The nanobody covers a surface made mostly of β-strands on a transcriptional regulator from Ornithobacterium rhinotracheale, where hydrophobic side chains lie among acidic ones.

Target sequence: MKTITKQKSKFKVGERVLISPEVTHKENWIEGVVIDVEDNPFVGFVISAETKDENIYFEKEYLFKKINE

Starting nanobody: QVQLVESGGGLVRPGGSLRLSCAASGSISSLLLVGWYRQAPGKQRELVARIFRAGYLRYADSVKGRFTISRDNAKNAVYLQMNSLKPEDTAVYYCNAIQRGDTLEEYWGQGTQVTVSS

Folding the sequences together gives this model.
Amino acid sequence: MKTITKQKSKFKVGERVLISPEVTHKENWIEGVVIDVEDNPFVGFVISAETKDENIYFEKEYLFKKINE
Amino acid sequence: QVQLVESGGGLVRPGGSLRLSCAASGSISSLLLVGWYRQAPGKQRELVARIFRAGYLRYADSVKGRFTISRDNAKNAVYLQMNSLKPEDTAVYYCNAIQRGDTLEEYWGQGTQVTVSS
């Protein structure tokens, strides 16, 4: 019997993050709050984040980064 | 396509309570979020509360401590418990949902009237 260790995203719901210009079509990374983390079997983790103006963006994990990194 | 139907509105005296319900035609557990907005005559529609699929909650400052949003996946419904109602809570309350597919798709109910008056 094999033990399966579930992989965790590097982001957590409620966390402040930066959202890539590739996603927002803005010139710089902008801040949002993670509202959902989906473990998609085909593309890996998909992050959804809400910005101050209530827009929601979702994309693959690598298009988001930590505020202090 | 998701259909949303609100119920539970009515007339209530200040200090009273109401419980709004939002029933969805599709599985509510697949929606990215479900929430409540309200619009009073002559005012812009404003967020009241949201519950996200992952359990994150958001409330407008004006209702914190008085209103509670909750979700019942078995009954496929979202609820807004409104306590300590004030005349300024008078509005049409709308259920709202966002489904995430290739893009975000937004759905609105027809609304339910809440009137807080002596």
């Amino acid at each position: 019997m094999k033990t399966i260790t579930k992989q965790k995203s590097k982001f957590k719901v409620g966390e402040r993050v930066l959202i890539s210009p590739e996603v927002t079509h803005k010139e710089n990374w902008i801040e949002g709050v993670v509202i959902d983390v989906e473990d998609n079997p085909f593309v890996g983790f998909v992050i959804s984040a809400e910005t101050k103006d209530e827009n929601i963006y979702f994309e693959k994990e690598y298009l988001f980064k930590k505020i202090n990194e | 396509q998701v259909q949303l139907v609100e119920s539970g509105g009515g007339l209530v005296r200040p200090g009273g309570s109401l419980r709004l319900s939002c029933a969805a035609s599709g599985s509510i557990s697949s929606l990215l979020l479900v929430g409540w907005y309200r619009q009073a005559p002559g005012k812009q529609r404003e967020l009241v509360a949201r519950i996200f699929r992952a359990g994150y909650l958001r409330y407008a400052d004006s209702v914190k401590g008085r209103f509670t949003i909750s979700r019942d996946n078995a009954k496929n419904a979202v609820y807004l418990q409104m306590n300590s109602l004030k005349p300024e809570d008078t509005a049409v309350y709308y259920c709202n949902a966002i489904q995430r597919g290739d893009t975000l798709e937004e759905y609105w109910g027809q609304g339910t009237q809440v009137t807080v008056s002596s």

All structures and binding changes here are computed predictions, with nothing measured in a lab. Numbering is sequential along each chain, and residues belong to the nanobody unless labelled as the target's. Each variant is built on and compared with the baseline, the best design so far.

Q: In CDR3, T103 grazes target F58, and L104 packs against target I56 and F58. What do T103P and L104N do together?

A: They are predicted to be severely damaging, leaving no reliable pose. Polar asparagine probably suits the hydrophobic patch poorly, though proline may also distort the loop.

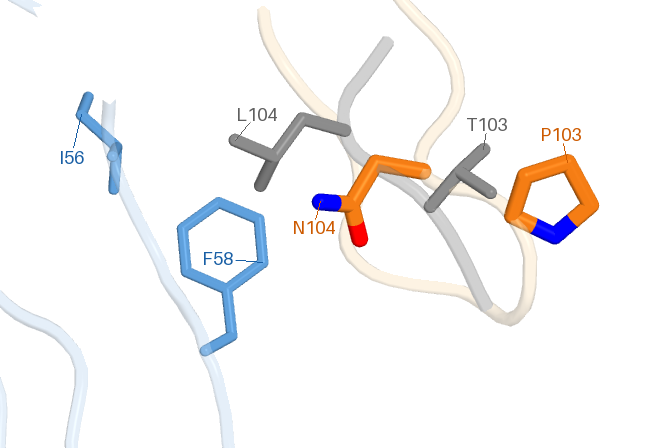
T103P and L104N near target I56 and F58, with old side chains gray, new ones orange and target residues blue. Only one of the repeated predictions is pictured each time, with dashes for its possible hydrogen bonds; only those that persist from model to model count as bonds in the text.

Q: R50 in CDR2 forms a salt bridge with target E50. How does R50F fare?

A: The prediction is strongly deleterious, and the binder's placement becomes uncertain. Phenylalanine cannot pair with a carboxylate, so the lost charge is the likely cause.

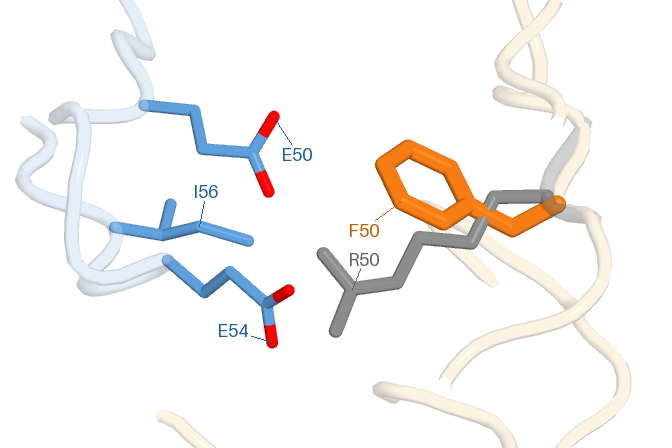
R50F laid onto the earlier pose, with target E50, E54 and I56.

Q: L32 in CDR1 rests against target I35 and D36. What follows from L32M?

A: It is predicted to be deleterious. No dependable pose emerges, but branched leucine may fit here better than flexible methionine.

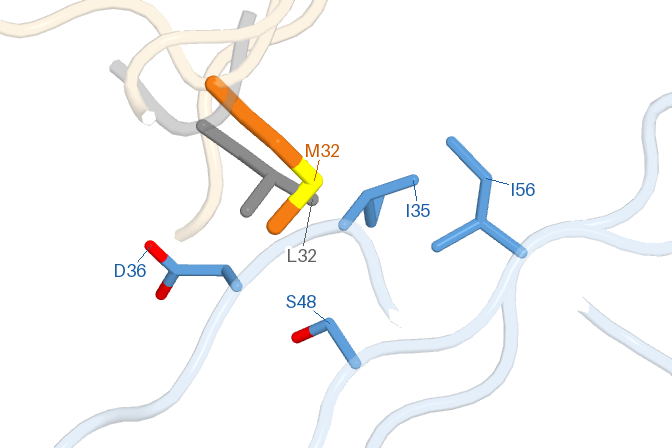
L32M with target I35, D36, S48 and I56.

Q: R53 in CDR2 makes a salt bridge to target D36. What about R53N?

A: This replacement is predicted to be damaging. N53 holds no steady contact, probably being too short and lacking charge. R100 gains a salt bridge to target D36 and a hydrogen bond to target S48, apparently without making up the loss.

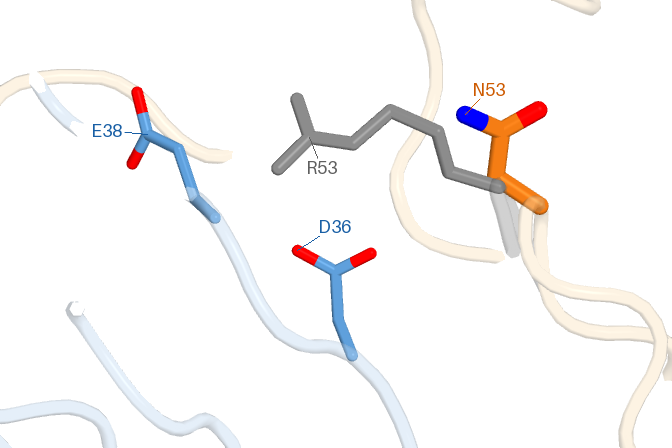
R53N with target D36 and E38.

Q: F52 in CDR2 lies against target I35. What does F52E change?

A: The predicted effect is neutral, and the baseline keeps F52. E52 still meets target I35. Y56 loses that residue, but L33 gains it, L32 reaches target S48, and R100 pairs with target D36. These shifts may offset one another.

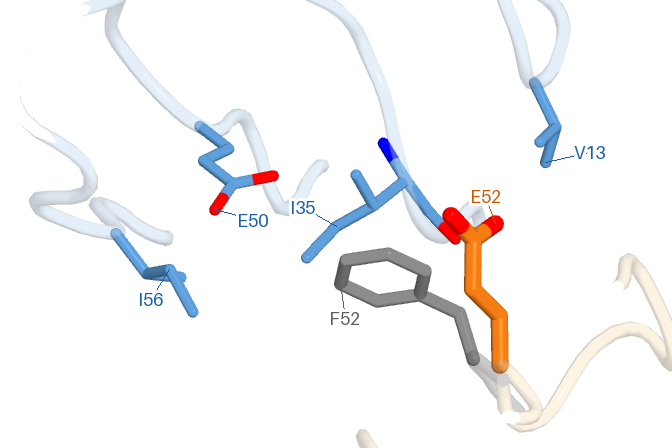
F52E with target V13, I35, E50 and I56.

Q: T103 skims target F58, while L104 covers target I56 and F58. How does T103N with L104G compare?

A: It is predicted to be highly deleterious, with no credible pose. Glycine removes the leucine's packing surface and may loosen CDR3, although the two replacements cannot be separated.

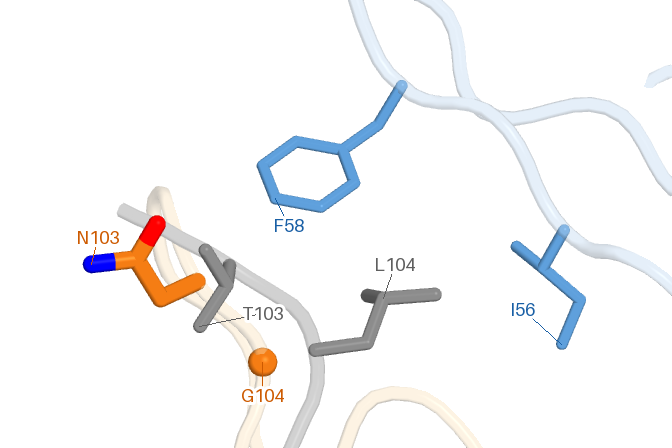
T103N and L104G with target I56 and F58.

Q: L33 in CDR1 only brushes target I56, as G101 in CDR3 does target F58. What do L33Y and G101A bring?

A: The pair is predicted to be beneficial, and both enter the baseline. Y33 packs against target I56, while A101 stays marginal. F52 adds contacts with target E50 and I56, and R50 hydrogen-bonds to the backbone of target E54. The larger ring plausibly fills a gap and settles its neighbours.

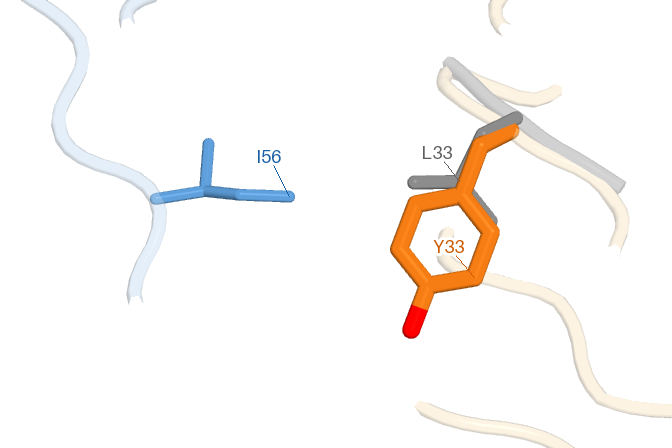
L33Y with target I56.

Q: A54 in CDR2 touches target V13. What happens with A54L?

A: The change is predicted to be deleterious. L54 reaches target V13 and D36, but R100 loses target S48 and F58, and L104 loses target I56. Extra bulk in CDR2 may shift the binder at CDR3's expense.

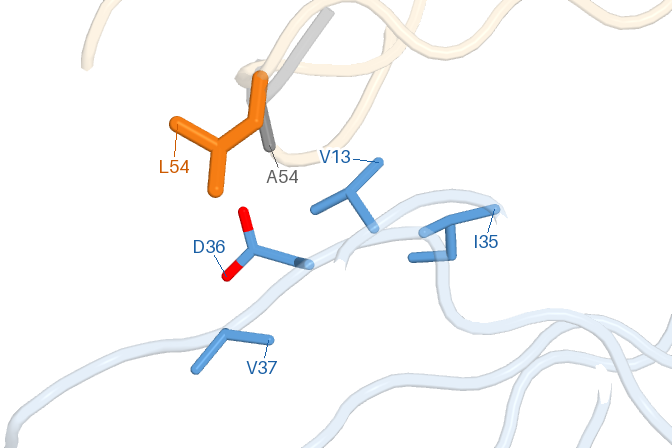
A54L with target V13, I35, D36 and V37.

Q: A101 scarcely reaches target F58. What does the reversion A101G do?

A: It is predicted to be neutral, and the baseline retains A101. Glycine is equally peripheral. This variant differs from the start only by L33Y, which points to tyrosine as the source of the earlier gain.

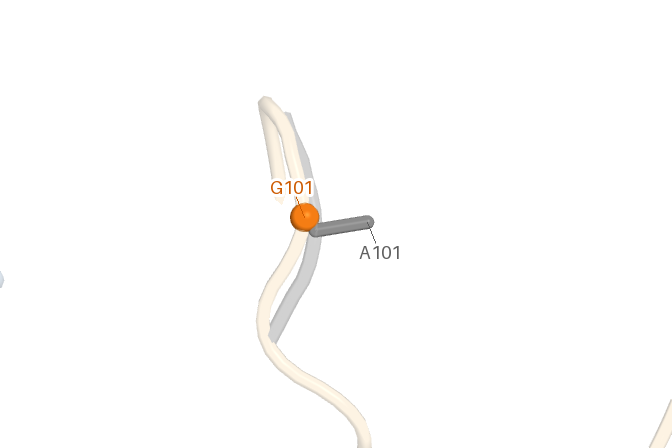
A101G, with no target residue close enough to draw.

Q: Y33 contacts target I56. R100 forms salt bridges with target D36 and E38, hydrogen-bonds to target S48 and leans on target F58. How do Y33I and R100E fare?

A: Together they are predicted to be very damaging, and no trustworthy pose remains. Glutamate beside two target acids probably brings repulsion, and losing the tyrosine ring may add to the cost.

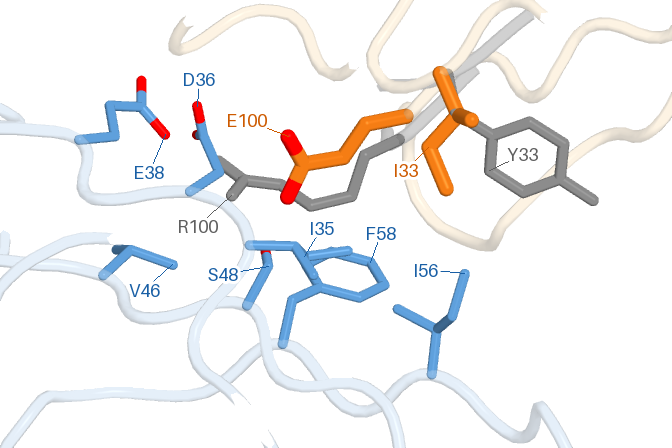
Y33I and R100E with target I35, D36, E38, V46, S48, I56 and F58.

Q: F52 sits against target I35, E50 and I56. R58 in CDR2 packs and pairs with target E50 and hydrogen-bonds to the backbone of target K52. What comes of F52R with R58Y?

A: A strongly deleterious effect is predicted, without a clear binding mode. Tyrosine cannot keep the salt bridge, and arginine may fit poorly between the target's isoleucines. Either could be responsible.

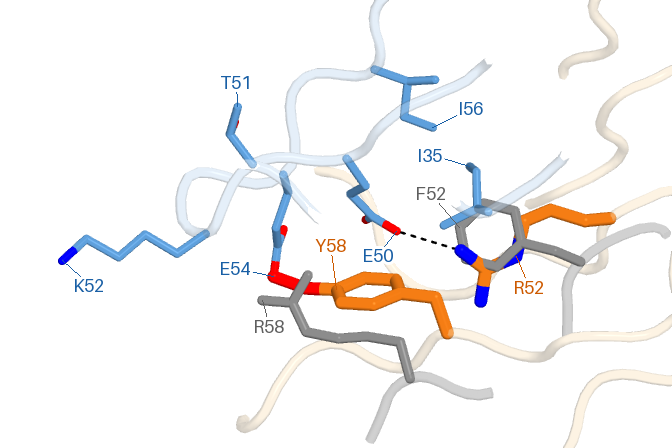
F52R and R58Y with target I35, E50, T51, K52, E54 and I56.

Q: A54 contacts target V13, and D102 in CDR3 grazes target F58. What results from combining A54L and D102H?

A: The combination is predicted to be advantageous and becomes the baseline. L54 meets target V13 and D36, this time without the CDR3 losses, while H102 remains peripheral. Since A54L alone is unfavourable, D102H makes the difference in this pairing. Its contacts do not explain why, though removing a negative charge near an acidic surface may help.

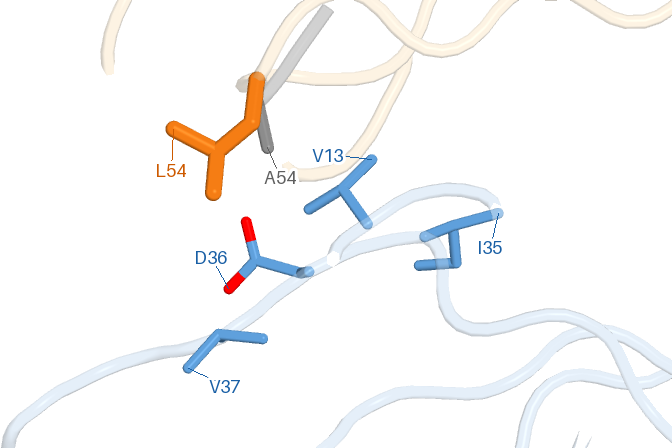
A54L beside target V13, I35, D36 and V37.

Q: L54 now lies against target V13 and D36. How does L54F perform?

A: It is predicted to be severely damaging. The pose is unresolved, but a rigid ring may be too bulky for a site that can hold alanine or leucine.

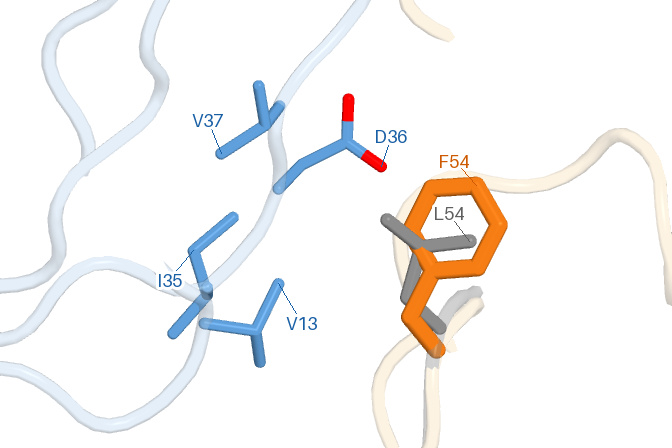
L54F with target V13, I35, D36 and V37.

Q: F52 touches target I35, E50 and I56, and L54 touches target V13 and D36. What about F52I with L54K?

A: The prediction is highly deleterious, with no settled pose. Isoleucine may not span the ring's contacts, and lysine may sit badly against target V13 despite the nearby acid. Neither replacement is tested alone.

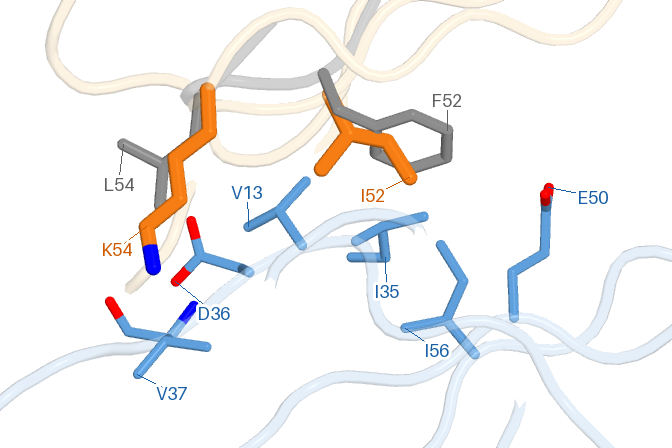
F52I and L54K laid onto the earlier pose, with target V13, I35, D36, V37, E50 and I56.

Q: A101 still only brushes target F58. What does A101G do in the present baseline?

A: Here it is predicted to be beneficial, and it is carried forward. G101 hardly meets the target either, so contacts offer no explanation. Given the earlier neutral result, glycine's flexibility may help only once L54 and H102 are present.

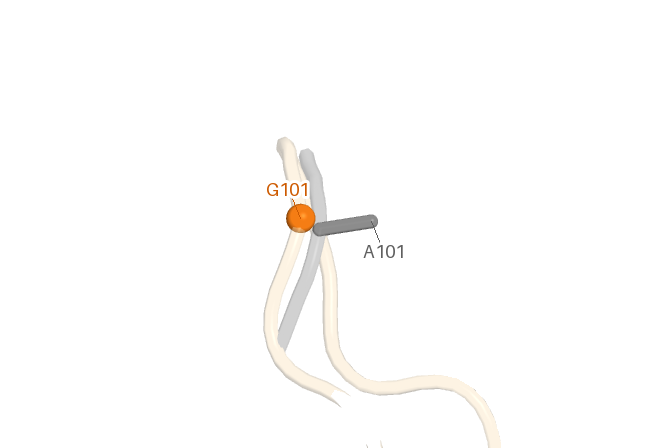
A101G, with no target residue within drawing distance.

Q: L104 rests on target I56 and F58. What is the effect of L104E?

A: It is predicted to be very damaging. E104 has no stable contact, and R100 loses its hold on target D36, S48 and F58. Leucine probably anchors CDR3 on the hydrophobic patch, consistent with both earlier variants that remove it.

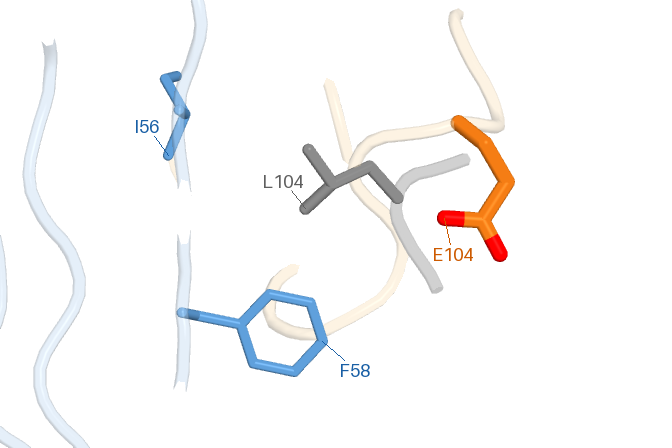
L104E with target I56 and F58.

Q: G101 makes only glancing contact with target F58. How does G101I fare?

A: This variant is predicted to be strongly deleterious. I101 finds no lasting target contact. A bulky β-branched residue may strain a loop that accepts glycine or alanine.

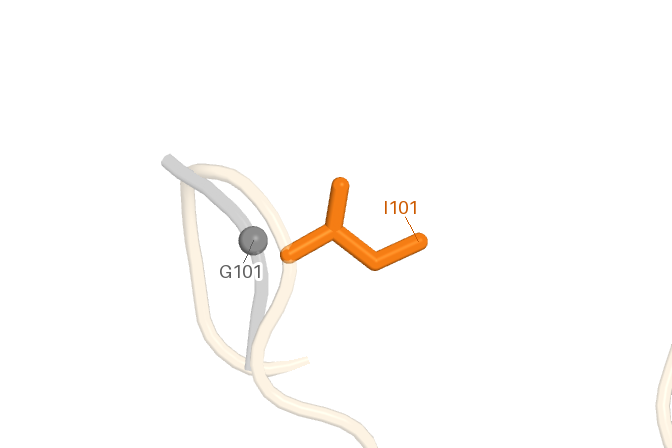
G101I, with no target residue near enough to show.

Q: F52 packs against target I35, E50 and I56. What does F52W do?

A: The replacement is predicted to be severely damaging, and the complex cannot be placed reliably. Tryptophan may overfill a site where the smaller glutamate is tolerated in the starting design.

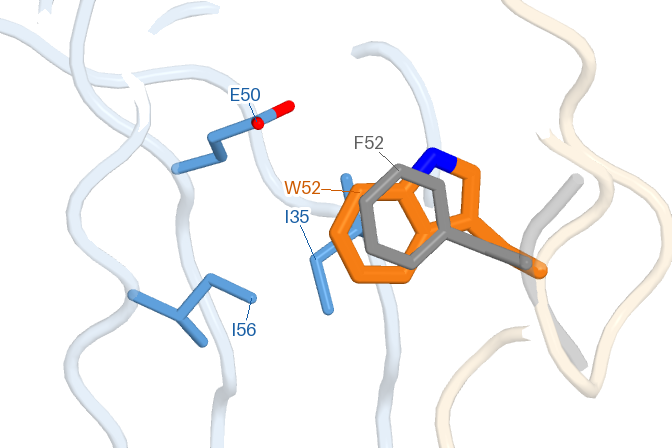
F52W with target I35, E50 and I56.

The best design carries L33Y, A54L and D102H, with position 101 back to glycine. Its modelled interface is confident, and it is predicted to bind far better than the start.

Final nanobody: QVQLVESGGGLVRPGGSLRLSCAASGSISSLLYVGWYRQAPGKQRELVARIFRLGYLRYADSVKGRFTISRDNAKNAVYLQMNSLKPEDTAVYYCNAIQRGHTLEEYWGQGTQVTVSS

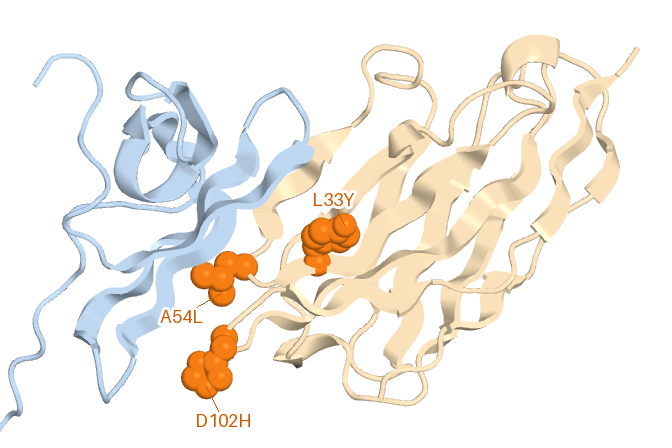
The final complex, with the target pale blue, the binder pale orange and side chains that differ from the start as orange spheres.

The predictions favor a binder that meets this target's acids with arginines: R50 and R58 at target E50, R53 at target D36, and R100 at target D36 and E38. They also favor closely fitted hydrophobic or aromatic side chains: L32 and F52 across target I35 and I56, Y33 on target I56, Y56 around target V13 and I35, and L104 on target I56 and F58. L54 is favored when accompanied by H102, and glycine then does best at 101. They argue against removing the arginines, making 104 polar or tiny, putting methionine at 32, or crowding 52, 54 or 101 with tryptophan, phenylalanine or isoleucine, respectively.